# Changing a minibinder against a bacterial DinB family protein

The target is a bacterial DinB family protein, and the binder is an 80-residue helical miniprotein. All structures and binding outcomes here are computer predictions, and none has been measured.

Target sequence: MQMSKMMIQPRLDYFHMIHGVTRRIVDQIPADKLDYKPTDAVRTFSETVQHMYGCLDSMMKMTKEGTFCEDTKADIKTKADLNKFVDDMFASAMKTWESVTDAELNRKVDAYGTSFDAWQFPFFAVDEHWHHRGALTIYLRMLGIAPIMIYDYQG

Starting design: GSLLKSFLAAASSIPGMSSEEKDKLVDRFVKDGREEYKKLGKRFLPILSDAMLVLAEYWDFFSEEQKKKIEDFFLEVRKN

Co-folded model of the target and the binder:
């Protein structure tokens, strides 16, 4: 199967839409609760958000570069740092995607002990996003905060 | 939705279709896709995404004219 940007682009457009909801969910995280976690076995609020967006950036780079990339990290101390990281990682991933060619999509990439087609990594980023967004909504509810509804696209 | 379900039902038959049968399939895909996009707006995007993955598997069975119809529909959706 030969993949093209046109065939992938609807998934990225969909991701842009769900990112808009997630960005508002991140706004709901209280500035003094960045280190909150329900148990020691899971990531904190901040760590979860950082993973969601750091892996978005790294996975888009894996598509572009054709090689394994570690999650992008930053020194996050404040809510403002976290908000900037989210905005920067989404913008960086979309800019990287704009530069991806059809040929680059069809390369093999060795990662996680196996081999993938490069076009798969944007799909993995969406999967990671949904998986971890579920956790954020539970954390908010445990703090007595009702999360933004999944389909609330501000319209 | 309706687009993805209808297209998936036909997809395994694409390699054996005549050019005329594929023309009809593509015309139906575009027609049904426009109707669903009108109804669902942005919520159509994940349906379109899944349909495009199925199209990618069978892409080489379509003529350049058939491919162009599909591509033009995609660009129409993205124009908004």
């Amino acid at each position: 199967m030969q993949m093209s940007k046109m065939m992938i682009q609807p998934r990225l457009d969909y991701f842009h839409m769900i990112h808009g909801v997630t960005r508002r969910i991140v706004d709901q995280i209280p500035a003094d609760k960045l280190d909150y976690k329900p148990t020691d076995a899971v990531r904190t609020f901040s760590e979860t958000v950082q993973h969601m967006y750091g892996c978005l950036d790294s996975m888009m780079k894996m598509t572009k570069e054709g090689t394994f990339c570690e999650d992008t990290k930053a020194d996050i101390k404040t809510k403002a740092d976290l908000n900037k990281f989210v905005d920067d990682m989404f913008a960086s991933a979309m800019k990287t995607w704009e530069s991806v060619t059809d040929a680059e999509l069809n390369r093999k990439v060795d990662a996680y002990g196996t081999s993938f087609d490069a076009w798969q990594f944007p799909f993995f980023a969406v999967d990671e996003h949904w998986h971890h967004r579920g956790a954020l909504t539970i954390y908010l509810r445990m703090l007595g905060i009702a999360p933004i509804m999944i389909y609330d696209y501000q319209g | 939705g309706s687009l993805l379900k209808s297209f998936l039902a036909a997809a395994s038959s694409i390699p054996g279709m005549s050019s005329e049968e594929k023309d009809k399939l593509v015309d139906r895909f575009v027609k049904d896709g426009r109707e669903e996009y009108k109804k669902l707006g942005k919520r159509f995007l994940p349906i379109l995404s899944d349909a495009m993955l199925v199209l990618a598997e069978y892409w080489d069975f379509f003529s350049e004219e058939q491919k162009k119809k599909i591509e033009d529909f995609f660009l129409e959706v993205r124009k908004n």

The binder lays its third helix along the target's N-terminal region. At one end, K42, R43, L45 and P46 meet a target patch of D13, Y14, M17 and Y151. In the middle, L48 and S49 rest on target P10, while S49 hydrogen-bonds to target R11 and D50 forms a salt bridge with it. Further along, M52, A56 and W59 lie among target methionines M1, M3, M6 and M7, and L53 touches target W119 and F123. From the fourth helix, E71 and F74 cover target M6, and R78 pairs with target D13.

Each mutant is compared with the parent sequence, meaning the best design up to that point.

## L45K+E71G

If L45K+E71G were built, would it beat the parent sequence at binding?

Result: Probably not; it is predicted to fall far short. In the parent, L45 lies against target D13 and Y14, and E71 against target M6. The mutant has no reliable bound structure. A charge beside the aromatic ring may fit poorly, and glycine both removes a side chain and tends to loosen a helix.

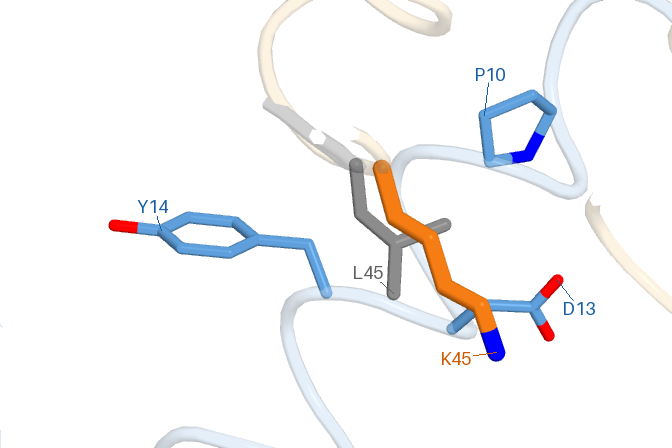
L45K overlaid on the parent's pose near target P10, D13 and Y14, with the old side chain gray, the new one orange and target residues blue. Dashes in these pictures mark polar contacts in a single prediction; the text counts only contacts that most of the models share.

## S2K+E57K+F74V

Does S2K+E57K+F74V strengthen, weaken or preserve binding?

Result: It strengthens it, by this estimate, and becomes the parent sequence. V74 keeps phenylalanine's contacts with target M6 and P10 but gives up Q9, while R78 settles against its target partner D13. Position 2 stays off the interface, and position 57 only grazes target M1 with either charge. A smaller hydrophobic group at 74 may fit better, but the three changes cannot be separated.

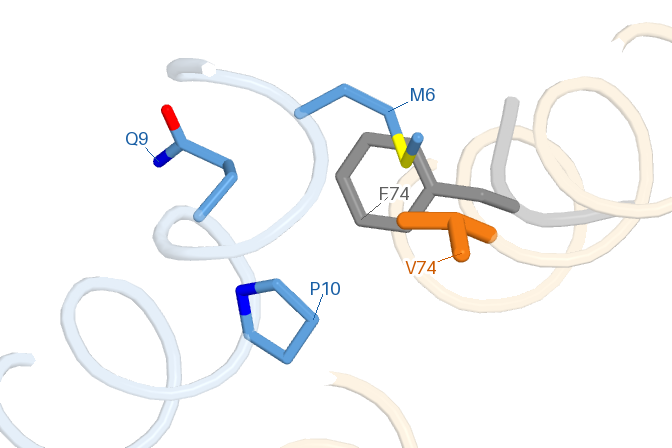
F74V with target M6, Q9 and P10.

## L45Q+D50L+M52R+R78E

Should I prioritize making L45Q+D50L+M52R+R78E?

Result: No; predicted binding falls sharply. No dependable pose emerges, but the parent shows what is at stake. D50L removes the charge paired with target R11, and R78E puts an acid opposite target D13. L45Q and M52R bring polar groups to contacts with target Y14, M6 and M7. Any of these could be costly.

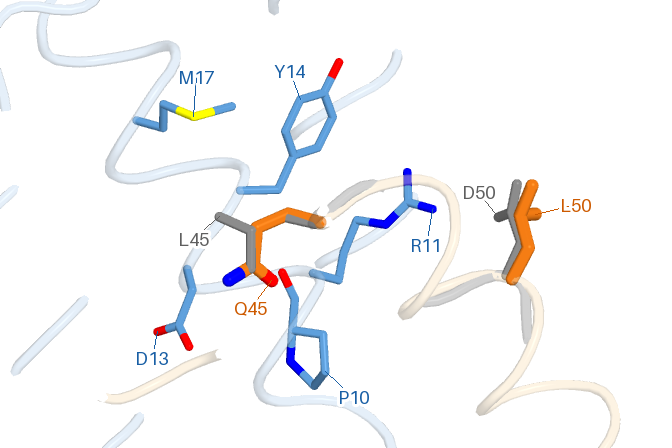
D50L and L45Q overlaid on the parent's pose, with target P10, R11, D13, Y14 and M17.

## M17L+M52F+V74F+L75D

Any binding benefit from M17L+M52F+V74F+L75D?

Result: None; it is a large predicted liability. F52 leaves target M6 and reaches M3, I8, W119 and F123, keeping M7. The restored F74 adds target M7, and D75 brings a charge against nonpolar target M6. Binder position 17 stays clear of the target. L45 loses target Y14 and R43 loses target Y151, suggesting that the added bulk shifts the binder.

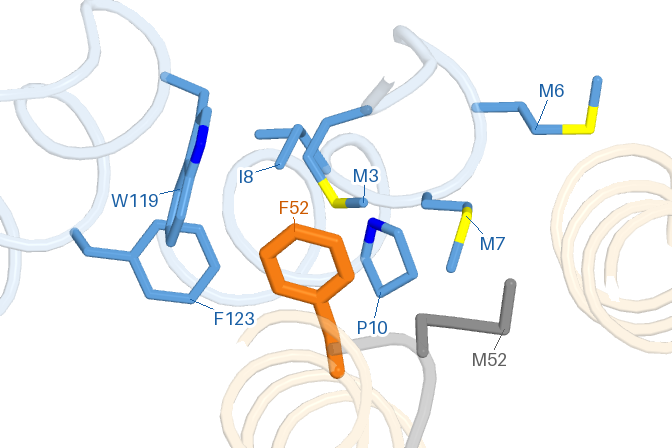
M52F with target M3, M6, M7, I8, P10, W119 and F123.

## L48M+D50G

Would L48M+D50G outdo the parent sequence?

Result: Probably not; it is expected to bind far less well. The mutant cannot be placed with confidence. Methionine might still cover target P10 as L48 does, but glycine cannot replace the salt bridge from D50 to target R11. That loss is the likelier cause, though it is not tested alone.

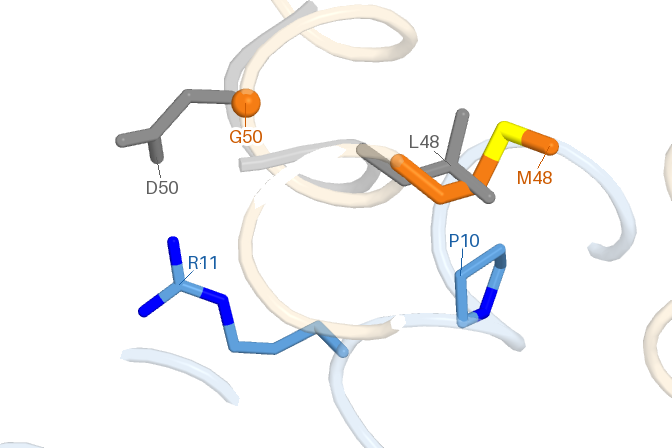
L48M and D50G with target P10 and R11.

## G1S+A56G+E65K

What is the best estimate for G1S+A56G+E65K?

Result: Binding weakens, by this estimate. A56 nestles among target M1, M3 and M7, whereas G56 only brushes them and Q2. K57 now leans on target M1. Binder positions 1 and 65 make no lasting contact. The lost methyl group is the most visible difference, but the distant changes could also be responsible.

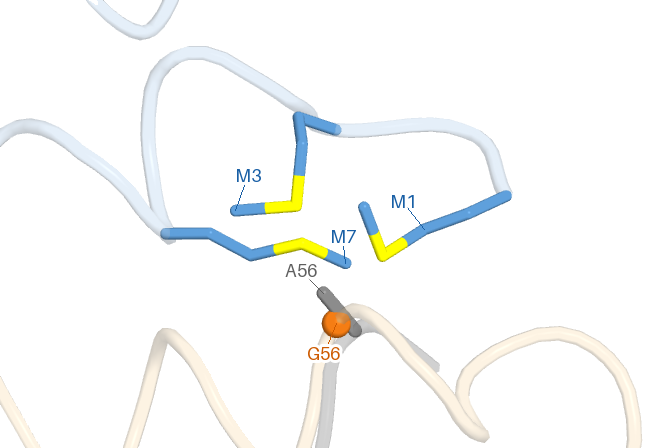
A56G with target M1, M3 and M7.

## M52G+L53I+V74I

Is M52G+L53I+V74I worth prioritizing?

Result: No; predicted binding falls. I53 still meets target W119 and F123, and I74 still meets target M6 and P10. G52, however, gives up methionine's close fit with target M6 and M7. New backbone hydrogen bonds, from P46 to target R11 and A56 to target Q2, apparently do not make up for the emptied space.

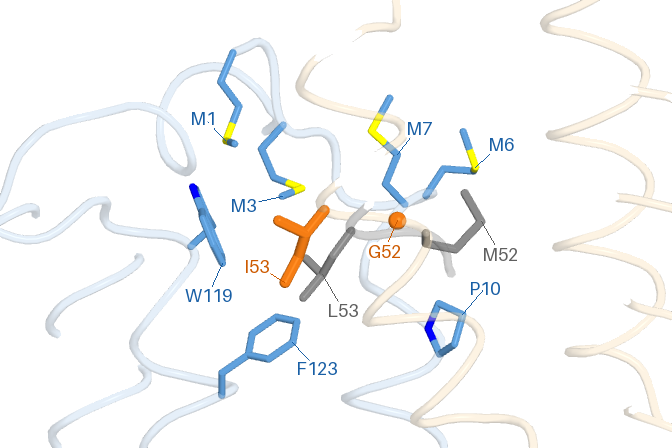
L53I and M52G with target M1, M3, M6, M7, P10, W119 and F123.

## K42R+L45I+P46A+S49K

Does K42R+L45I+P46A+S49K offer any benefit?

Result: None; it is a predicted liability. R42 largely lets go of target M17, I45 adds target P10 and M17, and A46 stays on target Y14. K49 keeps a backbone hydrogen bond to target R11 but puts a positive charge beside that arginine. Repulsion may contribute, along with lost contacts from R43, A56 and V74 to target Y151, M1 and P10, respectively.

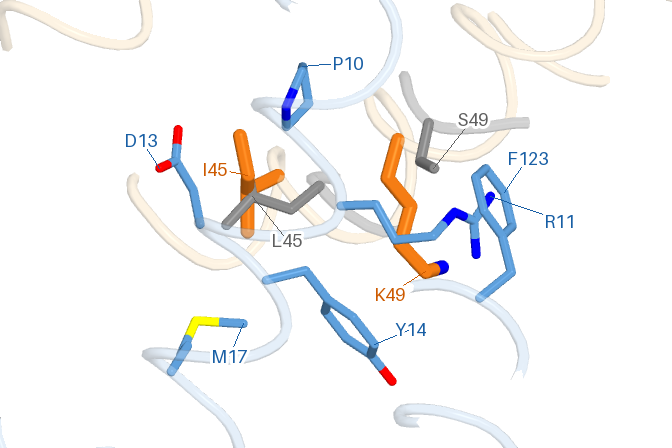
L45I and S49K with target P10, R11, D13, Y14, M17 and F123.

## M52V+A56N

Assuming M52V+A56N were made, would it bind better than the parent sequence?

Result: Probably not; the prediction is far worse, with no trustworthy pose. Both positions face the target's methionine cluster. Short, branched valine may not reach target M6 and M7 as M52 does, and asparagine puts a larger, polar group where A56 meets target M1, M3 and M7.

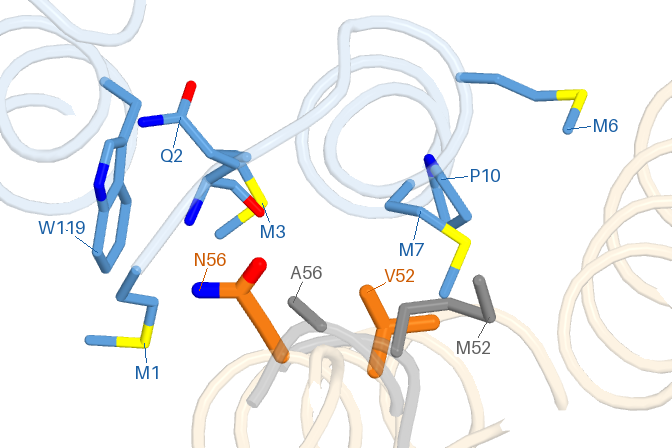
A56N and M52V with target M1, Q2, M3, M6, M7, P10 and W119.

## M52L+A56W+K57M+W59V

Does M52L+A56W+K57M+W59V strengthen, weaken or preserve binding?

Result: It weakens it greatly, by this estimate. L52 trades target M6 for P10. W56 trades target M7 for W119, which L53 no longer touches. V59 reaches target M1 instead of tryptophan's M6 and M7, and M57 still just skims target M1. Moving the large ring from 59 to 56 seems to disrupt the fit, even though the patch stays hydrophobic.

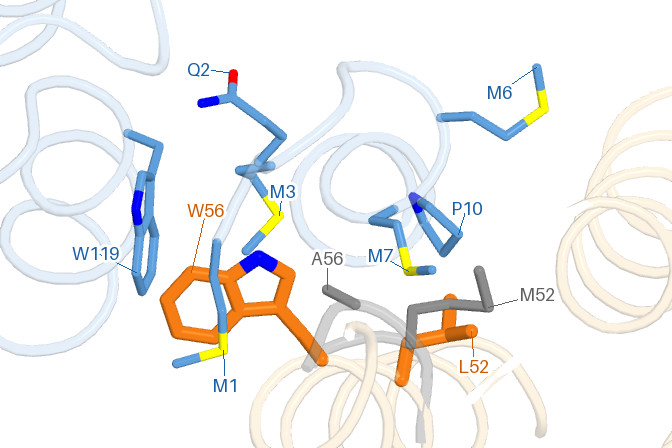
A56W and M52L with target M1, Q2, M3, M6, M7, P10 and W119.

## L3F+L8S+Y37H+A56G

Should I prioritize L3F+L8S+Y37H+A56G?

Result: Yes; predicted binding rises, and this becomes the parent sequence. G56 again only brushes the target's N-terminus. K57 gains target M1 and E71 hydrogen-bonds to target S4, while M52 and W59 lose target M6. Binder positions 3, 8 and 37 are off the interface but might alter how the helices sit together. Since A56G also appears in a weaker mutant, its effect may depend on the accompanying changes.

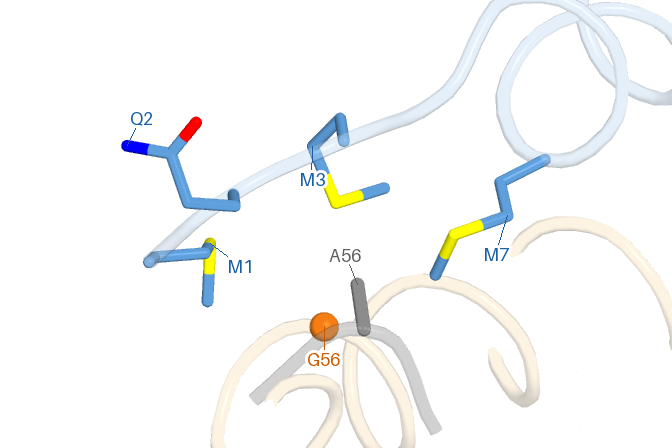
A56G with target M1, Q2, M3 and M7.

## L48V+S49T+D50E+E71H

Any binding benefit from L48V+S49T+D50E+E71H?

Result: None; it is a major predicted liability. V48 keeps target P10, and H71 keeps target S4 and M6. T49 moves from target P10 to F123 and hydrogen-bonds to the backbone of target R11. E50 loses the salt bridge to that arginine despite keeping its charge, which suggests that side-chain length matters here.

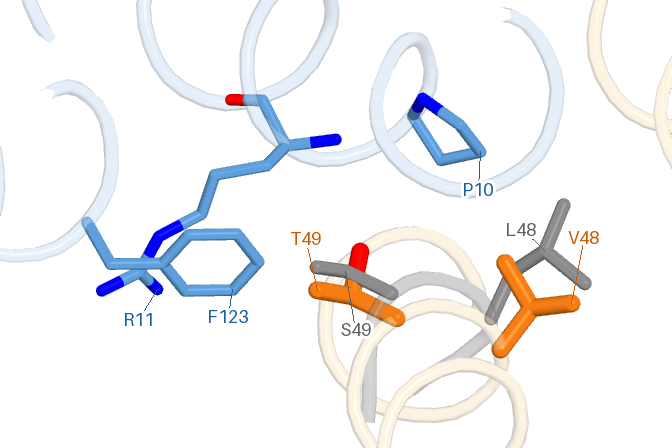
S49T and L48V with target P10, R11 and F123.

## R43G+K57R+D60V

Would R43G+K57R+D60V beat the parent sequence?

Result: Probably not; they are predicted to be about even, so the parent stays. G43 gives up only a glancing contact with target Y153, and R57 rests on target M1 as lysine does. V60 sits closer to target Q2, and G56 gains a backbone hydrogen bond to it. These edge positions seem tolerant, although gains and losses could be cancelling.

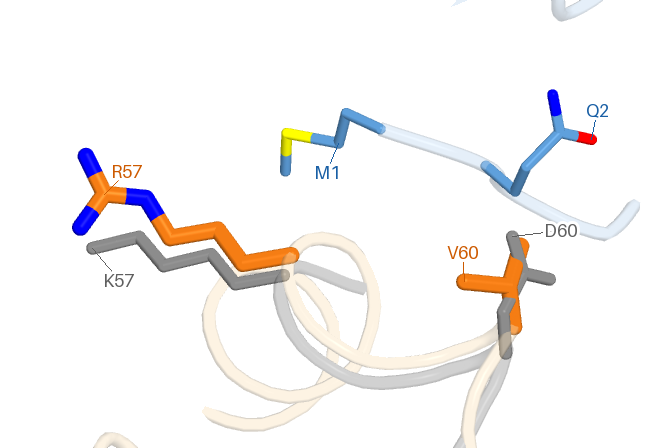
K57R and D60V with target M1 and Q2.

## S49K+L75H

What is the best estimate for S49K+L75H?

Result: Binding weakens greatly, by this estimate, and no convincing complex forms. L75 hardly reaches target M6, while S49 fits against target P10 and hydrogen-bonds to R11. Lysine would again bring bulk and like charge to that arginine, though histidine at 75 could also disturb the binder's fold.

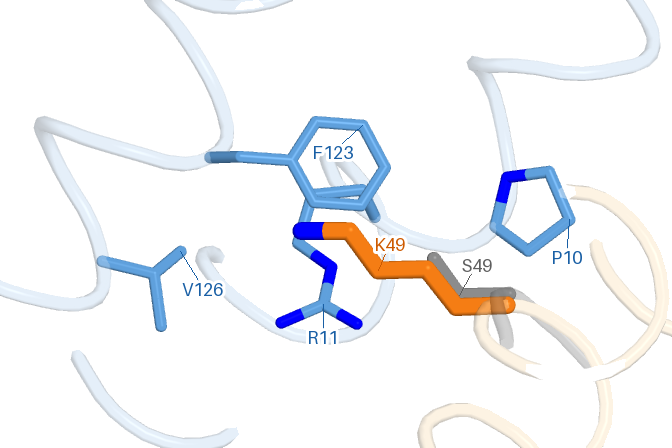
S49K overlaid on the parent's pose, with target P10, R11, F123 and V126.

## L45F+D50E+E71D+R78V

Does L45F+D50E+E71D+R78V deserve priority?

Result: No; predicted binding drops steeply, leaving no reliable pose. R78V removes the salt bridge to target D13, and D50E lengthens the partner of target R11. D71 may be too short to reach target S4, and F45 may crowd target Y14. No single cause stands out.

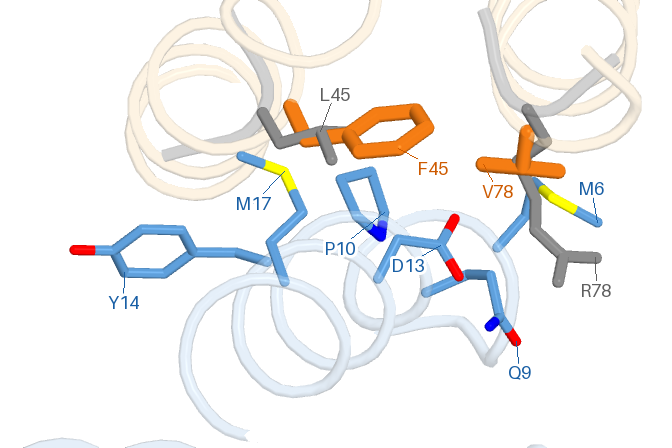
L45F and R78V with target M6, Q9, P10, D13, Y14 and M17.

## R28K+K79N

Any benefit from R28K+K79N?

Result: Yes, a predicted benefit, and this becomes the parent sequence. Neither position has steady contact with the target before or after. G56 gains a backbone hydrogen bond to target Q2, but that bond also appears in mutants that do not improve. The contacts leave this gain unexplained.

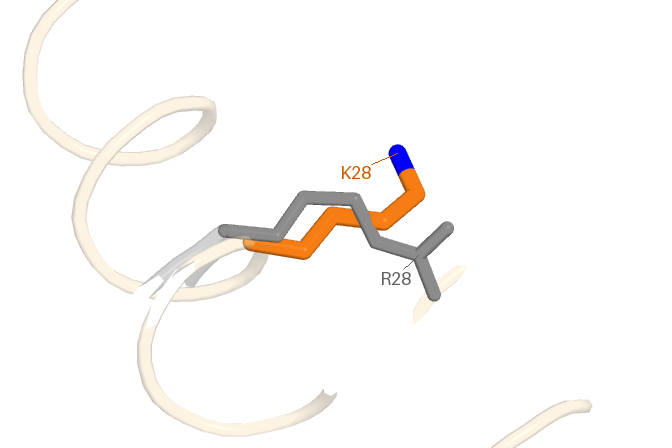
R28K, with no target residue near enough to draw.

## G56Y+L75M

If G56Y+L75M were built, would it bind better than the parent sequence?

Result: Probably not; it is predicted to fall short. Y56 spreads across target M1, Q2, M3, M7 and W119, but the backbone hydrogen bond to Q2 disappears, as does the bond from E71 to target S4. M75 loses leucine's faint touch on target M6. The ring may hold the target's N-terminus away from the helix.

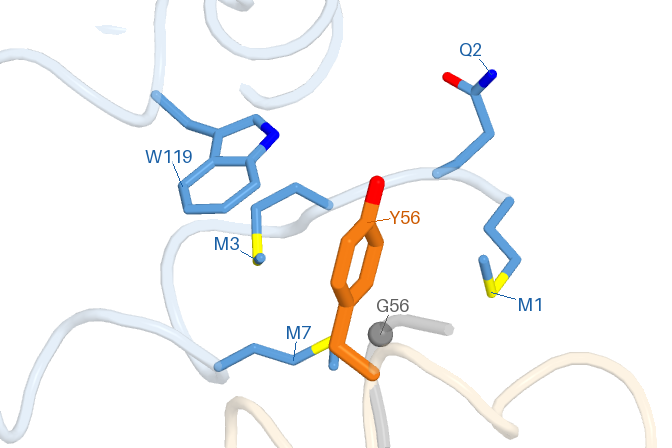
G56Y with target M1, Q2, M3, M7 and W119.

## L45F+S49T+L53M

Does L45F+S49T+L53M strengthen, weaken or preserve binding?

Result: It weakens it severely, by this estimate, and the pose is uncertain. Phenylalanine adds bulk at target D13 and Y14, threonine adds a branch beside target P10 and R11, and methionine reshapes the contact with target M1, W119 and F123. Each keeps the general chemistry, so shape is a plausible problem.

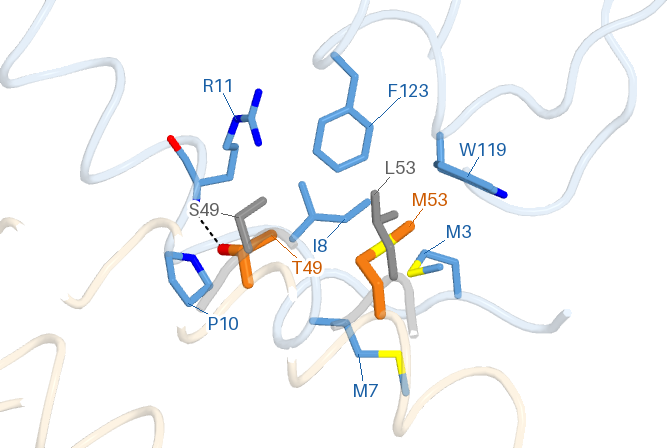
S49T and L53M with target M3, M7, I8, P10, R11, W119 and F123.

## What this target wants from a binder

The best design carries S2K+L3F+L8S+R28K+Y37H+A56G+E57K+F74V+K79N. It is predicted to bind far better than the start, with a confidently modelled interface.

Final design: GKFLKSFSAAASSIPGMSSEEKDKLVDKFVKDGREEHKKLGKRFLPILSDAMLVLGKYWDFFSEEQKKKIEDFVLEVRNN

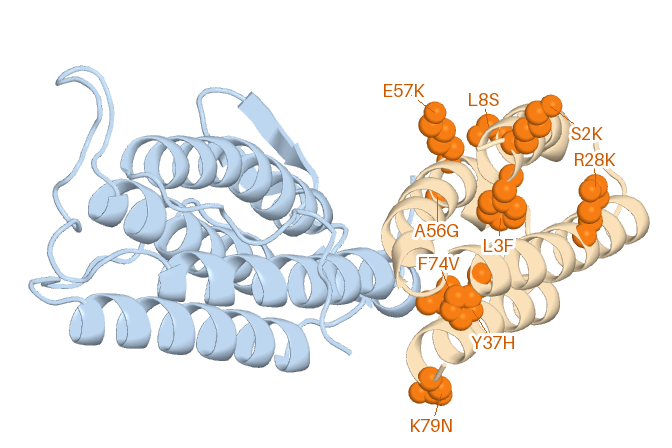
The final complex, with the target pale blue, the binder pale orange and side chains that differ from the start as orange spheres.

Every mutant combines changes, so preferences at single positions are inferences. The predictions favor keeping the core of the third helix: leucine at 45 against target Y14, leucine at 48 on target P10, flexible methionine at 52 on target M7, and leucine at 53 against target W119 and F123. They also favor small, polar S49 and short, acidic D50 at target R11, with positive R78 opposite target D13.

Near the target's N-terminus, they favor glycine or alanine at 56, tryptophan at 59, glutamate at 71 for target S4 and M6, and a compact valine at 74. Edge positions 43, 57 and 60 look more forgiving, and changes away from the interface accompany every predicted gain.

The predictions argue against positive charge beside target R11, breaking either salt bridge, polar groups in the methionine patch, and large rings at 45, 52 or 56.